The target is an acyl carrier protein from Actinomycetes.

Target sequence: MRELTQQVAELVARNARAGTGDDGADLDTPLRDRGVDSLTVAGVIVDIERTFGVRFPAALITADTFTSVRSVAAAVEELTRREQDA

Starting nanobody, numbered sequentially along its chain: QVQLQESGGGLVQAGGSLRLTCALSERTLSALVLGWFRQPPGKEREFVASLDIIFDDIHYTDSVKGRFTISRDNAENTLYLQMNSLKTEDTAVYYCAAGLGDIHRSRDAVDYWGQGTQVTVSS

A model of the two together, with the target as the first chain:
Amino acid sequence: MRELTQQVAELVARNARAGTGDDGADLDTPLRDRGVDSLTVAGVIVDIERTFGVRFPAALITADTFTSVRSVAAAVEELTRREQDA
Amino acid sequence: QVQLQESGGGLVQAGGSLRLTCALSERTLSALVLGWFRQPPGKEREFVASLDIIFDDIHYTDSVKGRFTISRDNAENTLYLQMNSLKTEDTAVYYCAAGLGDIHRSRDAVDYWGQGTQVTVSS
């Protein structure tokens, strides 16, 4: 259980406002099935960029990236790794 | 601040094709639902097509279904409208549109507009 993944899960839940039901099975649940809309995703991106000190490039603002909490966390992990390797 | 710049308009014969391009600024955080509207001569601006880039939801107005295709190049942050089998009634100023709401249901959900590009279809 990575701390980064848990942080992303909390950011998604906070922005989703549907997030009274927060559990580990939600990592792979499609965000659309949790009532997440594009407005919510915009808020998630802002919170991620603030929290992790990264910036989402346009190329990663895609349906594949925002499929689930797990896919978002993978993108965030890659962005933080790229910043450290630069 | 999102900036939208359309290009690719022009004069084309009926039955022909045009591809419209909308360049979006790197700040796309407020622009996850993208689309095209058009304003025919003497008419109000009307919805043409939309793409939600997060959920891949695509909508078209009925009169363009099967002829127009909306798409996005993620690497270039560019929105396209491929217009095939053009008709004289497609003559309009075409506007790129962006927001976070359901712009296909209401143009009031559009937060950002481009400047427009003229498409003229001659018989």

All structures and binding outcomes here come from computation, and none has been measured.

## Variant 1: T28V/I54F/L100T

The edits fall in all three of the nanobody's binding loops. T28 in CDR1 has no steady target contact, I54 in CDR2 rests against target V41 and F66, and L100 in CDR3 meets target A42. Computed binding drops sharply, and the starting design remains the parent.

The variant cannot be placed confidently on the target, so its contacts are unknown. Phenylalanine may crowd the space at 54, or threonine may cover A42 poorly, but the effects cannot be separated.

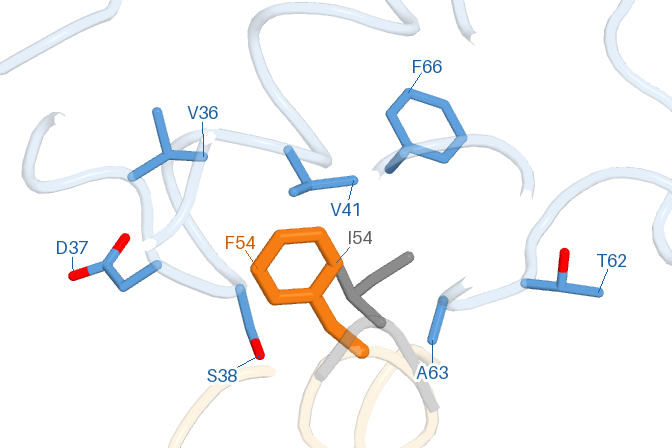
Binder edit I54F near target V41, A63 and F66, with the old side chain in gray, the new one in orange and target residues in blue. Dashes in these pictures mark polar contacts in a single prediction; the description keeps to bonds found in a majority of the models.

## Variant 2: L29A/I54S/I103L

Two side chains shrink: L29, which touches target I45, and I54, which touches target V41 and F66. I103 in CDR3 makes no steady contact. Computed binding goes up, and this variant becomes the parent.

A29 still reaches I45, while S54 keeps V41 but loses F66. Nearby, binder F55 gains contact with target V41, and binder D56 with target A63. Smaller side chains may let CDR2 settle closer, though no single edit can take the credit.

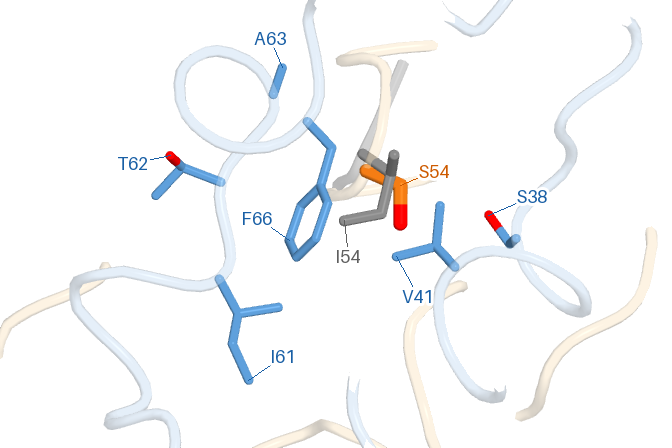
Binder edit I54S near target S38, V41 and F66.

## Variant 3: S54T/L100F

S54, beside target V41, gains a methyl group. L100, which lies against target L39 and A42 in the parent, becomes aromatic. Computed binding falls steeply, so neither edit is kept.

T54 retains V41 and hydrogen-bonds to target S38, and F100 touches the same residues as leucine did. These contacts do not explain the loss, although a rigid ring may fit this helix surface less well.

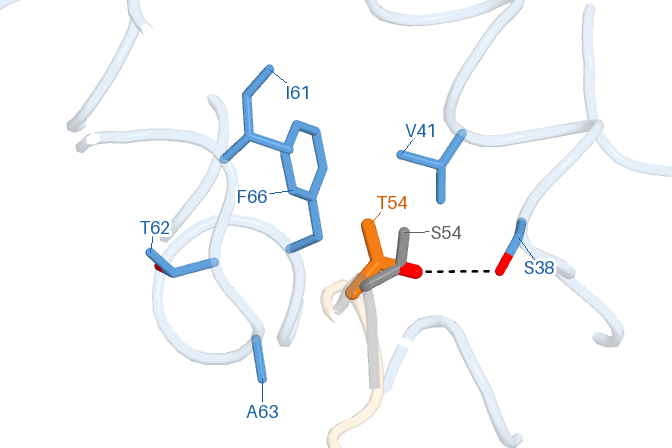
Binder edit S54T near target S38, V41 and I61.

## Variant 4: I53V/S54Y

In CDR2, I53 leans on target I61 and forms a backbone-to-backbone hydrogen bond with target A63, while S54 touches target V41. Shortening the first and enlarging the second sends computed binding far down, and the parent stays.

No reliable complex emerges. As with phenylalanine in variant 1, a ring at 54 may be too large, but both rings arrive alongside other edits.

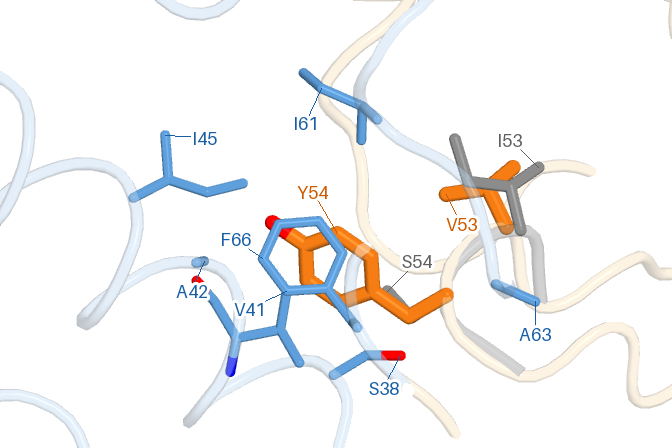
Binder edits I53V/S54Y laid onto the parent's pose, near target V41, I61, A63 and F66.

## Variant 5: T28Q/I53L/S54D

Binder T28 only grazes target I61, I53 contacts I61 and the A63 backbone, and S54 sits against target V41. With all three replaced, computed binding goes down by a wide margin, and the edits are discarded.

The binding arrangement is too uncertain to read. One plausible cost is that aspartate brings a charge next to nonpolar V41, where it would shed water with little compensation.

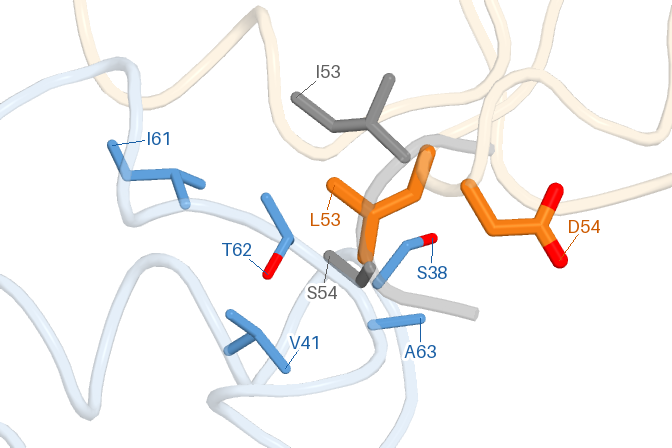
Binder edits I53L/S54D near target V41, I61 and A63.

## Variant 6: R27K/D52Y

R27 in CDR1 forms a salt bridge with target E49, hydrogen-bonds to the backbone of target F56 and touches A58, while lying near the like charge of target R55. D52 in CDR2 hydrogen-bonds to target S38. The result is a large fall in computed binding, leaving the parent in place.

There is no dependable model of the new contacts. Lysine preserves the charge at 27, whereas tyrosine replaces a small acid with a bulky ring, so D52Y is the likelier cause on chemical grounds.

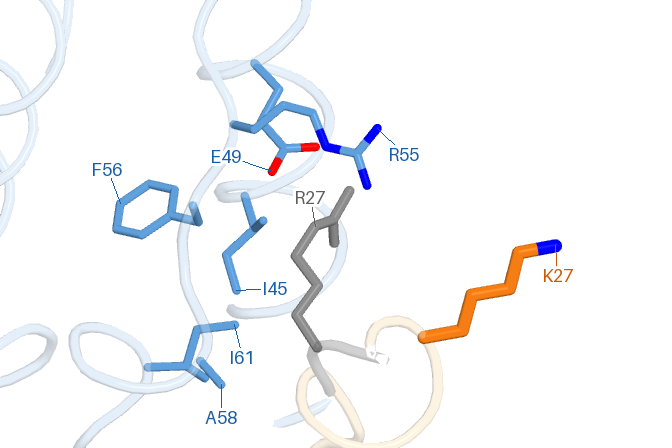
Binder edit R27K laid onto the parent's pose, near target E49, R55, F56 and A58.

## Variant 7: T28I/V33I

Both CDR1 residues are only just within reach of the target, T28 brushing I61 and V33 brushing S38. Computed binding rises, and both isoleucines pass into the new parent.

I28 now nestles against target A58 and I61, and I33 against S38. Binder E26 also gains a hydrogen bond to the A58 backbone. A modest addition of nonpolar bulk probably turns marginal contacts into useful ones, though each edit's share is unknown.

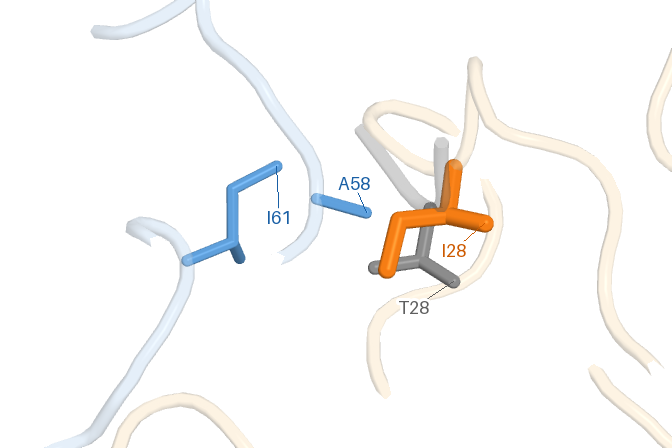
Binder edit T28I near target A58 and I61.

## Variant 8: S54A/F55W

In this parent, S54 touches target V41 and hydrogen-bonds to S38. Its neighbor F55 lies across target R32, V36, D37 and V41. Computed binding goes down, and the parent is retained.

A54 keeps V41 but has no hydroxyl for S38. W55 adds target L31, while binder R27 loses its bond to target F56 and binder L100 loses target L39. The larger ring may shift the binder, or the missing hydroxyl may matter when nothing bulkier compensates for it.

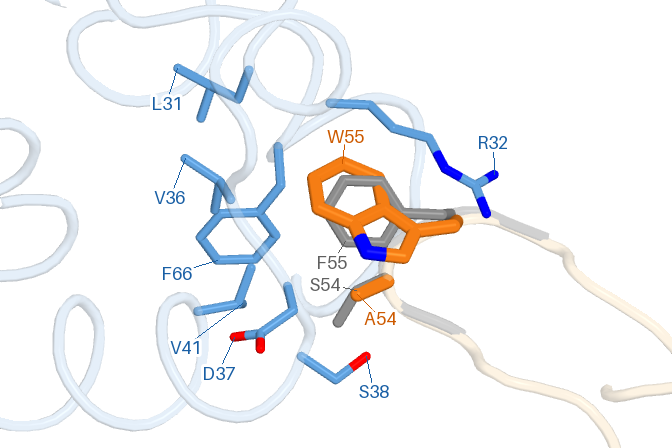
Binder edits S54A/F55W near target L31, R32, V36, S38 and V41.

## Variant 9: S54I/D56R

S54, in contact with target S38 and V41, reverts to its original isoleucine. D56, against target A63, reverses its charge. Computed binding goes up, making this variant the parent.

I54 trades the hydrogen bond for nonpolar contact with target V41, I61 and F66. R56 keeps A63 and forms a salt bridge with target D64. Binder F55 gains target L31, although binder I33 and I53 lose their contacts with S38 and I61, respectively. The new charge pair and the better-filled hydrophobic patch could both contribute. Since an earlier gain came with isoleucine removed, its separate value remains uncertain.

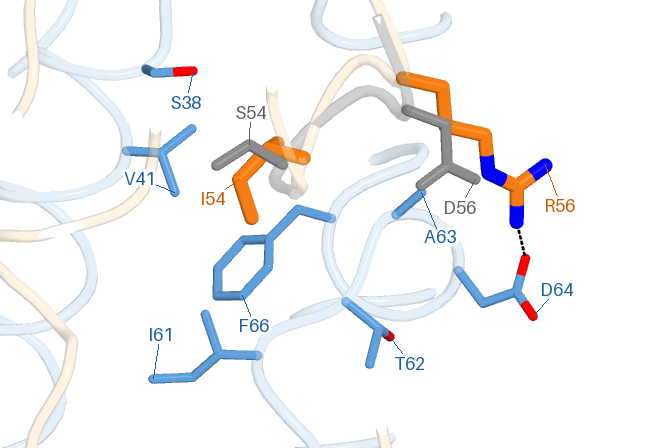
Binder edits S54I/D56R near target V41, I61, A63, D64 and F66.

## Variant 10: I28V/L32R/I53T

Binder I28 touches target A58 and I61, L32 in CDR1 covers target S38, V41 and A42, and I53 bonds through its backbone to target A63. Computed binding drops far below that of the parent, which is kept.

The prediction settles on no trustworthy pose. L32R is a reasonable suspect because it puts a long, charged side chain on a largely nonpolar helix face, but the other edits also remove hydrophobic surface.

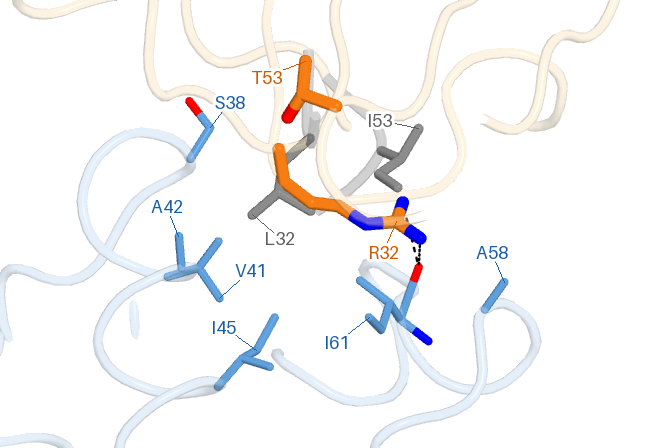
Binder edits L32R/I53T near target S38, V41, A42 and I61.

## Variant 11: R27E/I28M

Binder R27 pairs with target E49, lies against target R55 despite their like charges, and bonds to the F56 backbone. I28 touches target A58 and I61. Computed binding is essentially unchanged, and the parent stays.

E27 has no steady contact, M28 keeps both of isoleucine's partners, and binder F55 loses target L31. R27 may therefore be worth less than its contacts suggest, perhaps because repulsion from R55 offsets its salt bridge. Compensation by methionine is also possible.

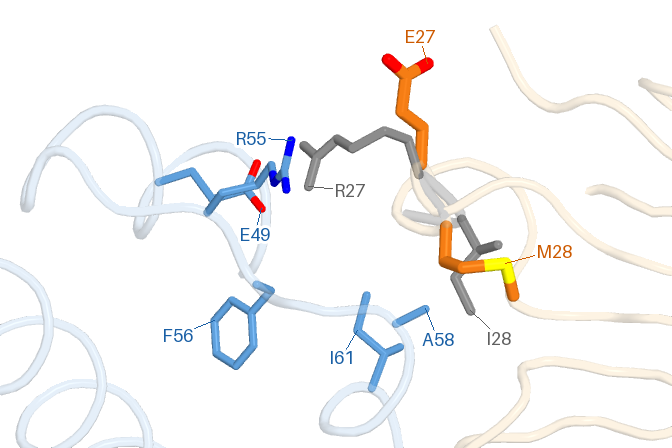
Binder edits R27E/I28M near target E49, R55, F56, A58 and I61.

## Variant 12: I28M/F55W

Methionine again replaces I28 at target A58 and I61, now with tryptophan replacing F55, which spans target L31, R32, V36, D37 and V41. This pairing lowers computed binding and is not carried forward.

M28 holds only A58, and W55 finds no new partner. Binder I54 gains target T62, while R27 loses its bond to target F56. Because I28M appears tolerated in variant 11 and both tryptophan variants decline, the larger ring is the likelier burden.

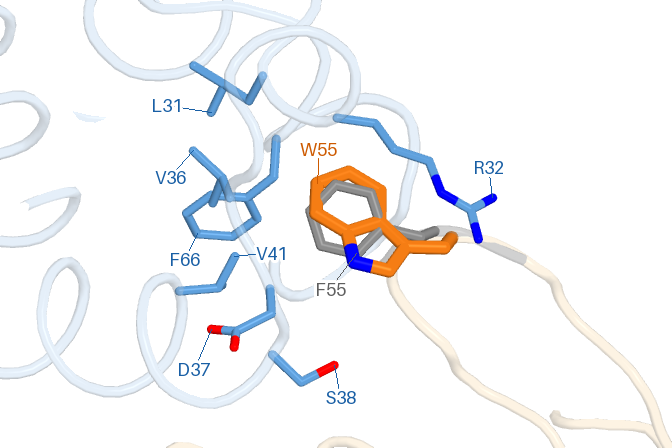
Binder edit F55W near target L31, R32, V36, D37 and V41.

## Variant 13: D57E/L100Y

D57 in CDR2 forms a salt bridge with target R32, and L100 sits on target L39 and A42. When both are enlarged, computed binding goes down sharply, so the parent stands.

E57 keeps its charge but loses steady contact, suggesting that the bridge depends on side-chain length. Y100 retains L39 and A42. Binder I54 gains target T62, but CDR1 loses contacts with target R55, F56 and A58. As in variant 3, a ring at 100 accompanies a large loss without being isolated as its cause.

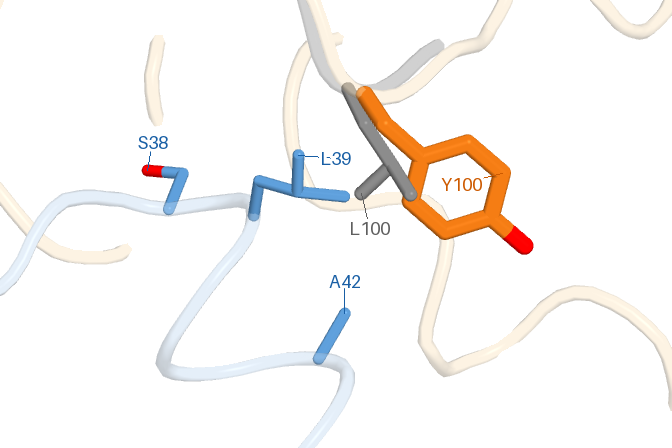
Binder edit L100Y near target S38, L39 and A42.

## Variant 14: I53V/D57N

I53, whose backbone bonds to target A63, is shortened, and D57, the partner of target R32, loses its charge. Computed binding declines, and both edits are dropped.

V53 preserves the backbone bond, but N57 only skims R32. Binder E26 and R27 also lose their hydrogen bonds to the target backbone. The missing salt bridge is a plausible cause, although valine may contribute.

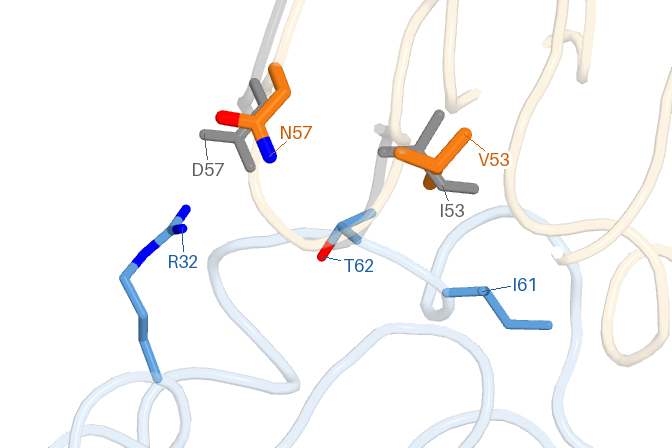
Binder edits I53V/D57N near target R32, I61 and T62.

## Variant 15: I53V/L103I

The same shortening of I53, at target A63, comes with a reversion of L103, which has no steady target contact. Computed binding again goes down, and the parent is unchanged.

V53 keeps its backbone bond, and I103 still has no stable partner. Binder R27 loses its bond to target F56, and binder F55 loses target L31. Contacts at the edited positions offer no explanation, so an indirect effect on loop shape is possible.

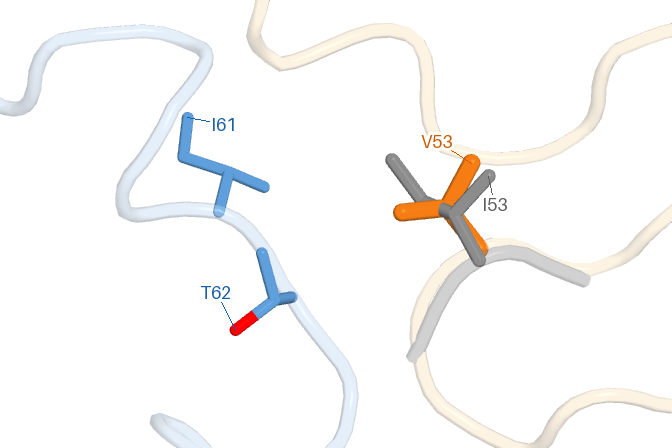
Binder edit I53V near target I61 and T62.

## Variant 16: I53V/F55Y

Valine replaces I53, the backbone partner of target A63, while F55 gains a hydroxyl amid target L31, R32, V36, D37 and V41. Computed binding falls a long way, and the variant is set aside.

V53 touches target I61 but loses the A63 bond. Y55 hydrogen-bonds to the V36 backbone while giving up L31 and V41, and binder E26 and R27 lose their bonds to the target backbone. Satisfying the hydroxyl may pull the ring off its nonpolar seat, though I53V could share the blame.

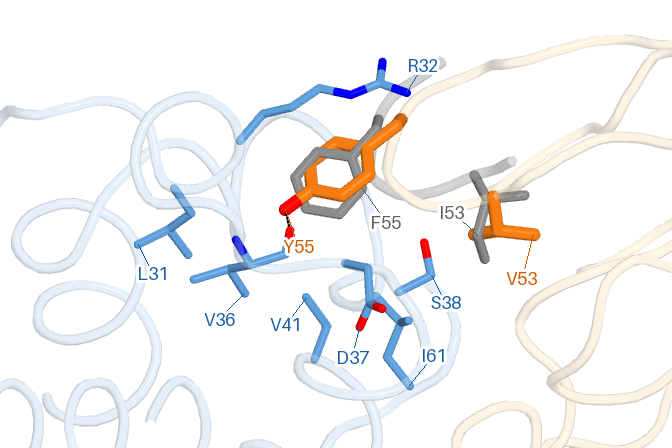
Binder edits I53V/F55Y near target L31, R32, V36, V41 and I61.

## The final design

The best design is variant 9, which differs from the start by T28I/L29A/V33I/D56R/I103L. Its computed binding is far above that of the starting nanobody, and its interface is predicted with confidence.

Final sequence: QVQLQESGGGLVQAGGSLRLTCALSERIASALILGWFRQPPGKEREFVASLDIIFRDIHYTDSVKGRFTISRDNAENTLYLQMNSLKTEDTAVYYCAAGLGDLHRSRDAVDYWGQGTQVTVSS

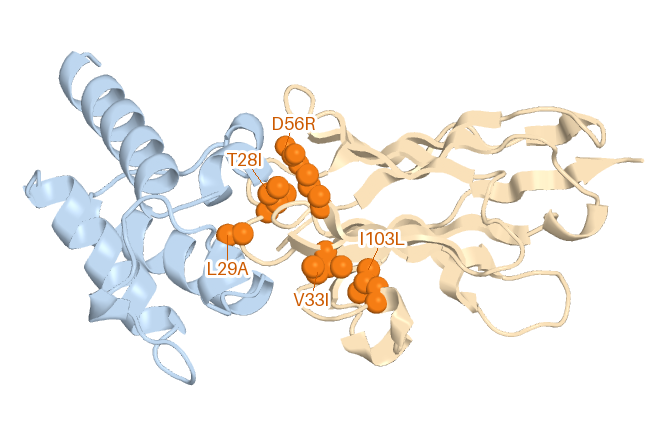
The final complex, with the target in pale blue, the binder in pale orange and side chains that differ from the start as orange spheres.

The predictions favor a closely fitted hydrophobic center. Binder L32 and L100 cover the target helix from S38 to A42, I54 meets target V41, I61 and F66, and F55 reaches target L31, V36 and V41. A medium-sized nonpolar residue at binder position 28 suits target A58 and I61, while alanine at 29 suffices for target I45.

Around this center, they favor aspartate at binder position 57 for target R32, arginine at 56 for target D64, and aspartate at 52 for target S38. Isoleucine is preferred at 53, whose backbone bonds to target A63. Framework residues R72, N74 and N77 contact the target around A58, I61 and T62 but remain untested, and binder R27 appears replaceable.

The predictions disfavor variants with rings at binder positions 52, 54 or 100, tryptophan or tyrosine at 55, charge at 32 or 54, a replacement for I53, or a longer or neutral residue at 57. Because every variant combines edits, each of these preferences is an inference.